# Fitting a helical minibinder to Toxocara ATG10

The target was the ubiquitin-like-conjugating enzyme ATG10 from Toxocara canis. Structures and outcomes here were all computed from predicted interfaces, and none was measured.

Target sequence: MSGGVISEEEFERNIVELAQRSENCAEYRWSIAKYENGTLCKSSSMLEYKNEIVVRHFHITYSRSYGVPVLWFNFYTREGNALHLEDITEILRAEHNEAVEFEALKSISQGEHPVLGIMFYHIHPCKTHLVMRHVRYDNYVLSWLSIFGSALHLSLPGEMFVERDK

Starting binder: MSEEEKIENKIVALLQVVEGSKGVGSYAKLMILKSAKKQLKEMAEIAKDNPKAKKIYDKNVEQLKEQLEEQ

Co-folded model of the target and the binder:
């Protein structure tokens, strides 16, 4: 085990595999977008909350400082207006149907997206290695997403947990 | 891939993740166990309308539930 971190090269291999495993999923398909200043892995989904459509965008980037992936997100109305954090957390609490909130939600902050340069929310990566050093995985990013994505009500269909034939 | 195979694969993956929660600090333990409980509920919902998937779910889920209750 690598102390709960991965190299940038391993991250890049992991997101290619993530995209491949998700290509036939009805929801939560992951794709890779390459820009001049970096690569991101992205997905989107829709959910209904109080009779309104909420469009959710999820991006995965690599943090060289922390040696781990970072989960970036924004939620939007159908008209394209970005939701504020309090609205996002209200939606997430309703979806969890539990009194105990995910600890990761306390680490959400707004920052400049490292690839897109616009404001996105993210789960701060500083504690990620504390979790991941205890996790056995064949794909670090997949396992990390299954844990941290759950805090954002991000589901991973079962076909993503099957190693592809050689 | 069949729905029952998808559920079995996900349960196996969750067992590996939950195994790592034993004896760890509260942040890591809470993140691992809460995510596993949420995924378990999602799998139960998928399985309820598929008898083959439900059989696989019921066969394999007791170990995971026991570990979640122990934490």
């Amino acid at each position: 085990m690598s102390g709960g971190v991965i190299s940038e090269e391993e991250f890049e291999r992991n997101i290619v595999e993530l995209a491949q495993r998700s290509e036939n999923c009805a929801e939560y398909r992951w794709s890779i977008a390459k820009y001049e200043n970096g690569t991101l892995c992205k997905s989107s989904s829709m959910l209904e909350y109080k009779n309104e459509i909420v469009v959710r965008h999820f991006h995965i980037t690599y943090s060289r400082s922390y040696g781990v992936p970072v989960l970036w997100f924004n939620f939007y109305t159908r008209e394209g207006n970005a939701l504020h954090l309090e609205d996002i957390t209200e939606i997430l609490r309703a979806e969890h149907n539990e009194a105990v909130e995910f600890e990761a939600l306390k680490s959400i902050s707004q920052g400049e997206h490292p690839v897109l340069g616009i404001m996105f929310y993210h789960i701060h990566p500083c504690k990620t290695h504390l979790v991941m050093r205890h996790v056995r995985y064949d794909n670090y990013v997949l396992s990390w997403l299954s844990i941290f994505g759950s805090a954002l009500h991000l589901s991973l269909p079962g076909e993503m947990f099957v190693e592809r034939d050689k | 891939m069949s729905e029952e195979e998808k559920i079995e694969n996900k349960i196996v993956a969750l067992l590996q993740v939950v195994e790592g929660s034993k004896g760890v600090g509260s942040y890591a333990k809470l993140m691992i166990l809460k995510s596993a409980k949420k995924q378990l509920k999602e799998m139960a919902e998928i399985a309820k309308d598929n008898p083959k998937a439900k059989k696989i779910y019921d066969k394999n889920v007791e170990q995971l539930k026991e570990q979640l209750e122990e934490q």

The 71-residue minibinder lay against ATG10 with its first two helices. On helix 1, K6, K10 and A13 met the target stretch from L156 to F161, and V17 rested on the target's I147. On helix 2, Y27, A28, M31 and I32 gathered around the target's V131, with M31 also reaching F102 and F148. Farther along, the binder's K34, K38, Q39 and E42 supplied hydrogen bonds.

Each variant was built on the incumbent, the best design up to that point, and compared with it. Substitutions always refer to the binder.

## 1. Y27→E

Y27→E came out far behind in the prediction. The tyrosine, on helix 2, had lain against the target's E103, K127 and V131, and with glutamate the binder had no reliable placement. Losing the broad ring and putting a negative charge near E103 could both have hurt.

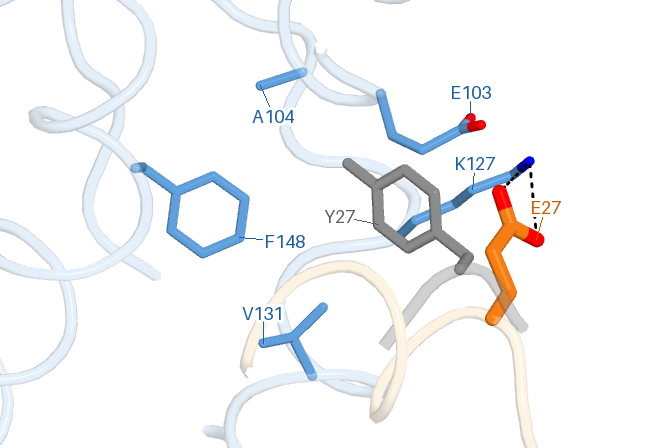
Y27→E beside target E103, K127 and V131, with the old side chain gray, the new one orange and target residues blue. Only one of the repeated predictions is pictured each time, with dashes for its possible hydrogen bonds; a bond that most other predictions lack is treated as absent in the text.

## 2. K6→R/V17→F/K38→R

Together, K6→R/V17→F/K38→R finished well behind the starting design. K6 had formed a salt bridge with the target's E159, V17 had touched I147, and K38 had hydrogen-bonded to H96 and H153. No convincing complex emerged. The charges were preserved, so added bulk may have been the trouble, though no single substitution can be blamed.

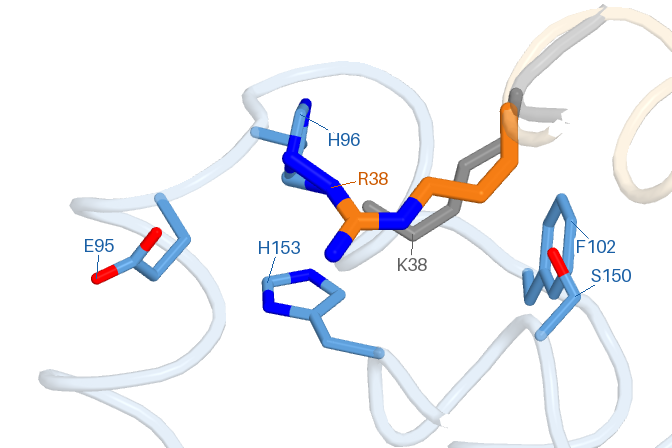
K38→R with target H96, F102, S150 and H153.

## 3. K10→E/Y27→W/S35→R

With K10→E/Y27→W/S35→R, the prediction fell far behind, and the binder's position became uncertain. The variant reversed the charge of a lysine that had bonded to the backbone of target L156, enlarged the ring at 27, and put a long, charged side chain where a small serine had met target I147. Any of these could have disrupted the fit.

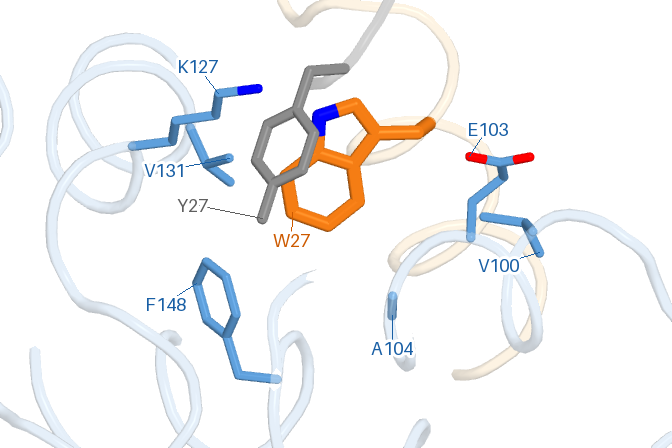
Y27→W near target E103, K127 and V131.

## 4. A28→Q

A28→Q put the design a long way behind. Alanine's methyl group had sat directly against the target's V131, and the glutamine variant found no dependable pose. A longer, polar side chain probably could not be accommodated where helix 2 came so close to a nonpolar surface.

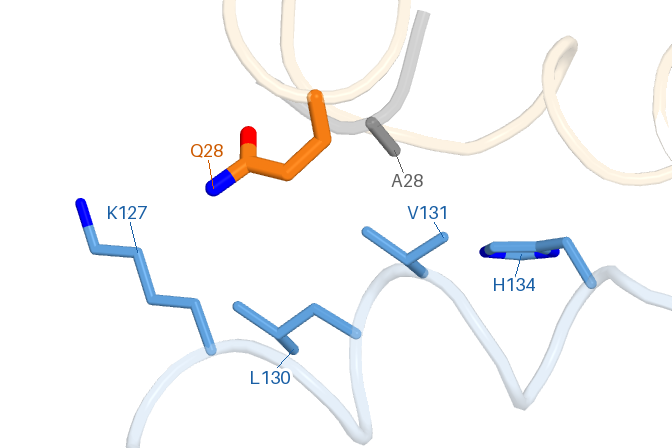
A28→Q facing target K127, L130, V131 and H134.

## 5. A13→H

A13→H came out ahead in the prediction and became the incumbent. On helix 1, alanine had touched only the target's F161. Histidine kept that contact, extended to S143 and S146, and hydrogen-bonded to S146. A ring with polar nitrogens seems well suited to a site lined by a phenylalanine and two serines.

The binder's S35 and Q39 also gained hydrogen bonds around target S146 and S150. Meanwhile, M1 and N9 left target V162, and K38 lost its bond to H96.

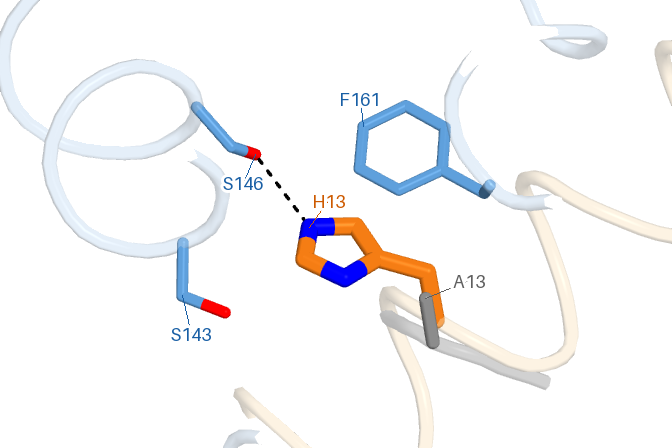
A13→H among target S143, S146 and F161.

## 6. G20→A

G20→A finished about level with the incumbent and was not kept. Glycine, on helix 1, had only grazed the target's H134, whereas alanine nestled against H134 and V135. There was evidently room for a methyl group, but it brought no clear gain alone.

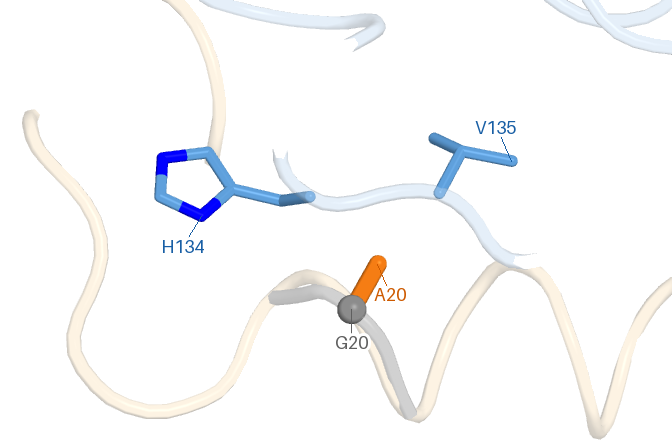
G20→A next to target H134 and V135.

## 7. K38→E

The prediction hardly moved for K38→E, so lysine stayed. It had lain along the target's H96, F102, S150 and H153, bonding to H153. Of these, glutamate kept only H96, now with a hydrogen bond, and it came close to the like-charged E98. New contacts from the binder's M31 and K34 may have offset the losses. A positive charge at 38 appeared dispensable.

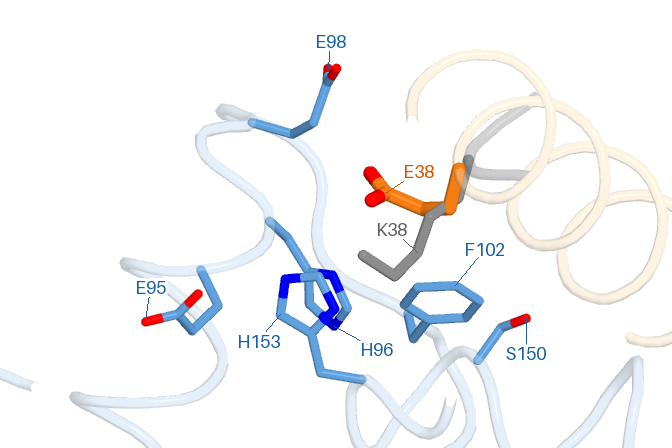
K38→E with target H96, E98, F102 and H153.

## 8. H13→P

H13→P landed far behind the incumbent. Histidine's contacts with target S143, S146 and F161 vanished, and the binder's Q39 lost hydrogen bonds to S146 and S150. Proline lacks a backbone NH and tends to bend helices, so it may have distorted helix 1 as well as removing a useful ring.

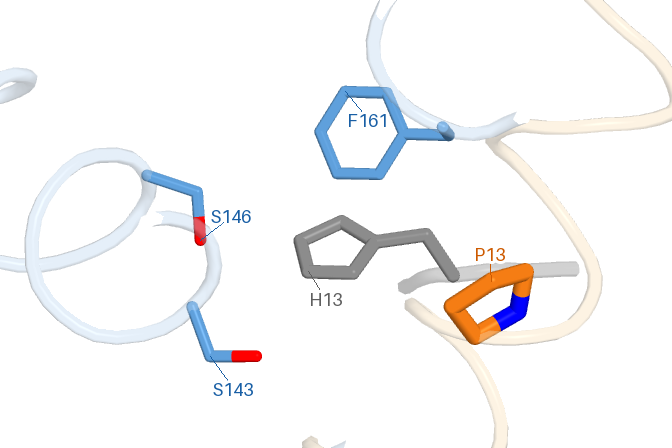
H13→P opposite target S143, S146 and F161.

## 9. Q16→K/K38→V

The pair Q16→K/K38→V moved ahead in the prediction, and both were carried forward. Glutamine on helix 1 had made no lasting target contact, while lysine formed a salt bridge with the target's E163. Valine at 38 gave up the old lysine's other partners and kept only F102, a natural match for a nonpolar side chain. The binder's S35 lost two hydrogen bonds. The gain could have come from either substitution or both.

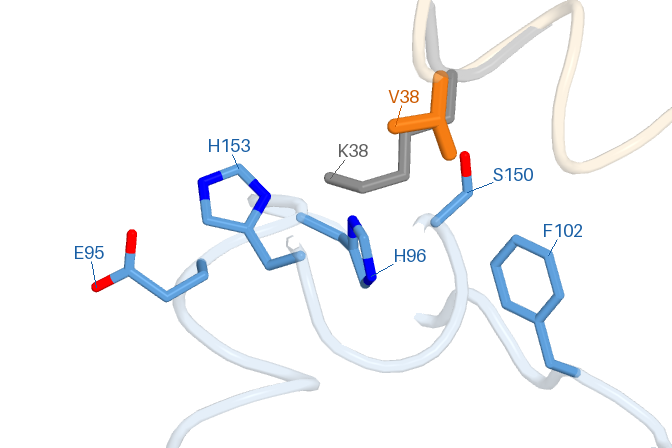
K38→V near target H96, F102, S150 and H153.

## 10. L68→M

L68→M came out ahead and took over as the incumbent. Neither side chain, on helix 3, made steady contact with ATG10, so local contacts do not explain the result. Elsewhere, the binder's N9 gained a bond to the backbone of target G158, and K16 gained a salt bridge with D138. The effect may have been indirect, through the way the helices settled together.

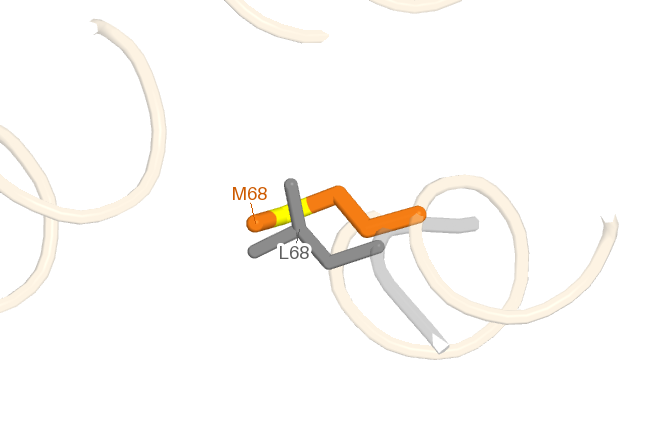
L68→M, with no target residue close enough to be drawn.

## 11. A28→L

A28→L fell behind in the prediction. Leucine reached the target's K127 and L130 in addition to V131, but the binder's Y27 lost its hold on K127 and V131, and several contacts on helix 1 shifted. The larger side chain seems to have gained its contacts at its neighbor's expense. As with glutamine, the inference is that position 28 had little room to spare.

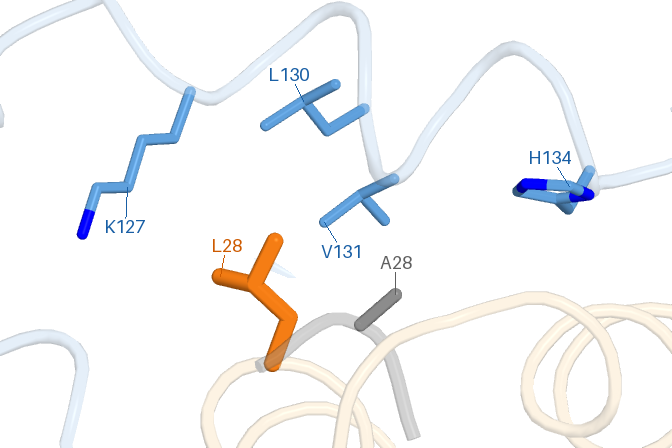
A28→L against target K127, L130 and V131.

## 12. G20→L/E42→P

G20→L/E42→P made little difference to the prediction, and the incumbent stood. Leucine only brushed the target's H134, as glycine had. Proline on helix 2 gave up glutamate's hydrogen bond to target S155, while the binder's I32 picked up V135. The S155 bond looked nonessential, although opposing effects may have canceled.

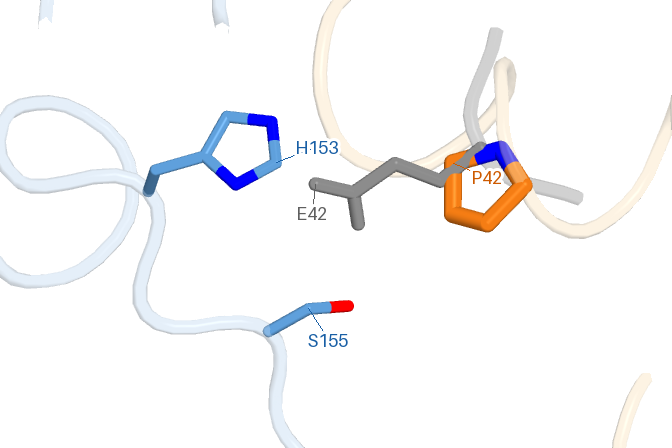
E42→P near target H153 and S155.

## 13. S35→N

With S35→N, the design came out behind. Asparagine kept serine's contact with the target's I147 and added a hydrogen bond to S150. However, the binder's Q39 lost its own bond to S150, M31 slipped off F102 while gaining E103, and K16 lost D138. The larger amide may have competed with Q39 and nudged helix 2 out of position.

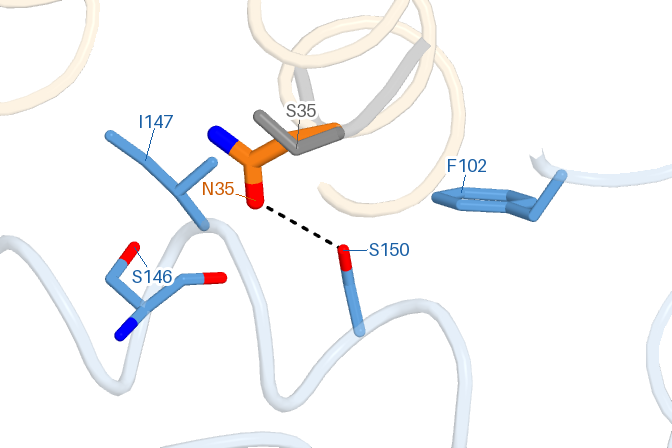
S35→N among target F102, S146, I147 and S150.

## 14. G20→A/G23→L/I32→L

G20→A/G23→L/I32→L pulled ahead in the prediction, and all three joined the incumbent. A20 again met the target's H134 and V135, and L23 lay against H134 where glycine had made no steady contact. On helix 2, L32 touched both V131 and I147, whereas isoleucine had reached only V131. The binder's S35 regained its bonds to target S146 and S150, K16 traded D138 for contact with R136, and M31 left I147.

Fuller nonpolar coverage is a plausible explanation, and replacing two glycines may have steadied helix 1. G20→A had been neutral alone in an earlier design, which points toward the leucines or the combination without singling out either.

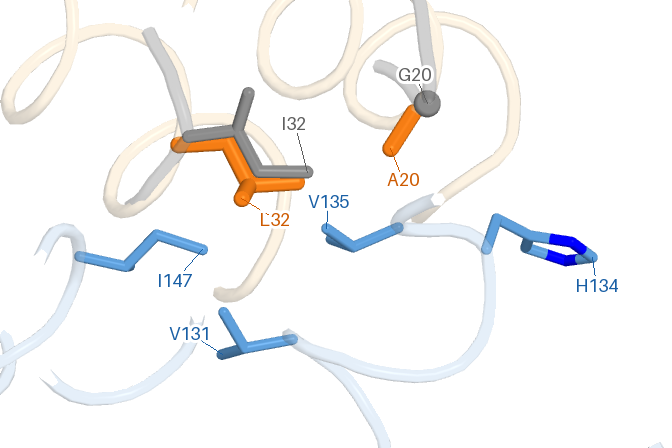
I32→L and G20→A with target V131, H134, V135 and I147.

## 15. Q39→E

Q39→E dropped far behind, leaving no trustworthy predicted pose. Glutamine on helix 2 had hydrogen-bonded to the target's S146, including its backbone, and to S150. Glutamate has nearly the same shape, but its charged side chain cannot donate a hydrogen bond. That loss, along with the cost of tucking a charge into the interface, probably explains the result.

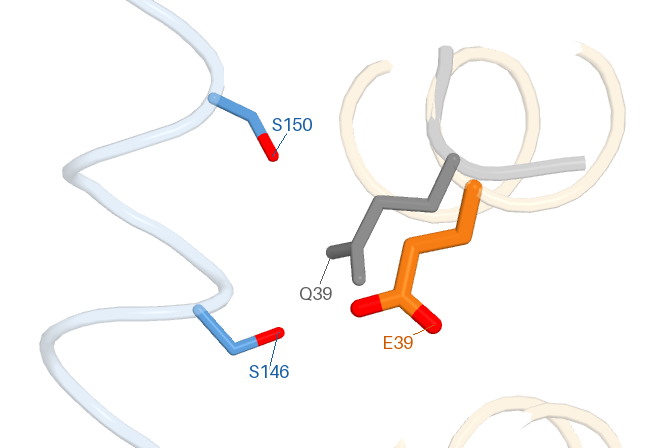
Q39→E beside target S146 and S150, with the variant laid onto the earlier design's pose.

## 16. K16→L/Y27→N

The prediction placed K16→L/Y27→N well behind the incumbent, with no settled arrangement of the two proteins. K16 had rested on the target's R136, and Y27 had spanned E103, K127 and V131. A short, polar asparagine could hardly cover the same surface. Given Y27→E, it was the likelier cause, though the substitutions were not separated.

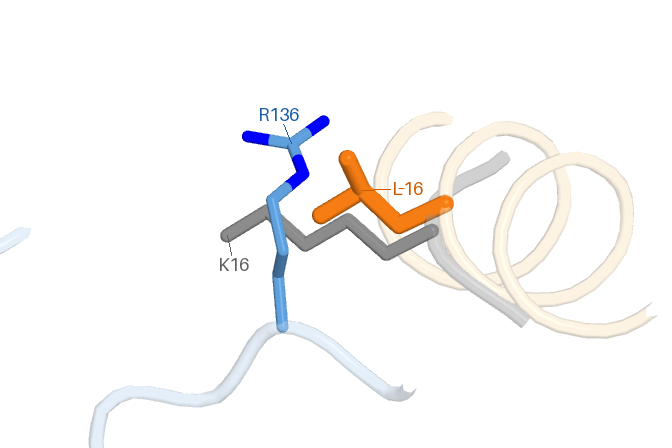
K16→L near target R136, with the variant laid onto the earlier design's pose.

## 17. A20→S/L23→R/Y27→R

A20→S/L23→R/Y27→R came out far behind in the prediction. S20 and R23 each made a backbone-mediated hydrogen bond with the target's H134, in place of the earlier nonpolar contacts. R27 formed a salt bridge with E103 but lost V131 and sat near the like-charged K127. The binder's K16 and E19 also let go of target R136, and V17 left I147. Collectively, the new polar interactions appear to have been a poor exchange for close packing.

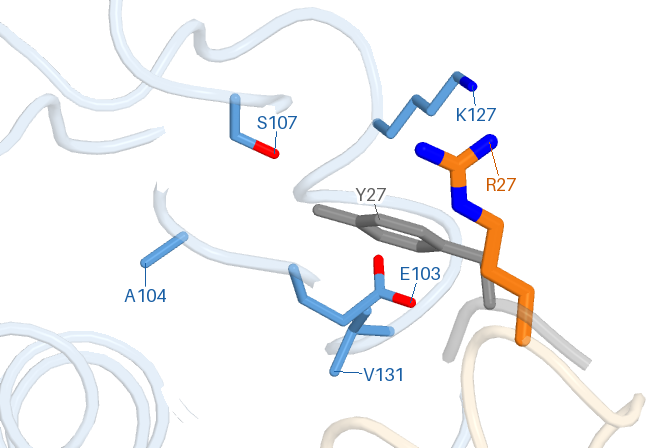
Y27→R among target E103, K127 and V131.

## What this target wants from a binder

The best design was variant 14, which carried A13→H/Q16→K/G20→A/G23→L/I32→L/K38→V/L68→M. It finished far ahead of the start, with a confidently predicted interface.

Final binder: MSEEEKIENKIVHLLKVVEASKLVGSYAKLMLLKSAKVQLKEMAEIAKDNPKAKKIYDKNVEQLKEQMEEQ

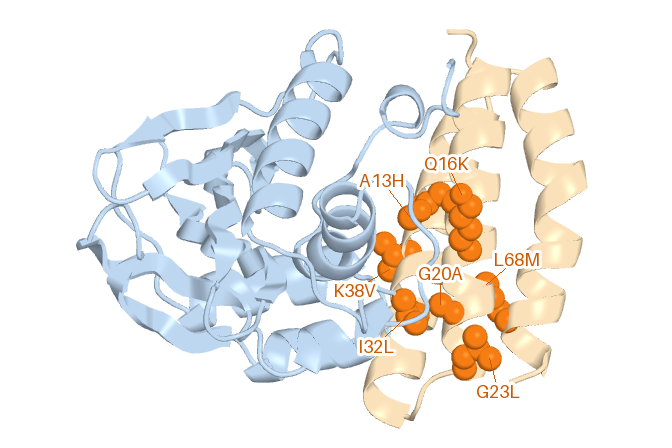
The whole final complex, with the target pale blue, the binder pale orange and side chains that differ from the start as orange spheres.

The predictions favor close nonpolar packing around the target's V131 and I147. In the best design, this came from the binder's V17, Y27, A28, M31 and L32, with A20 and L23 covering target H134 alongside. Position 28 did best as a small alanine. Every variant that replaced Y27 fell far behind, although only glutamate was tested alone.

Around the target's S146 and S150, the predictions favor neutral hydrogen-bonding side chains: histidine at binder position 13, a compact serine at 35 and glutamine at 39. Positions 38 and 42 seemed more forgiving. K16 and V38 helped as a pair, and M68 helped for reasons the contacts left unclear.

The changes to avoid, on these predictions, are extra bulk at 28 or 35, proline at 13, a negative charge at 27 or 39, and trading the packing at 20, 23 and 27 for polar contacts. A new contact was not always a gain, especially when neighboring residues lost theirs.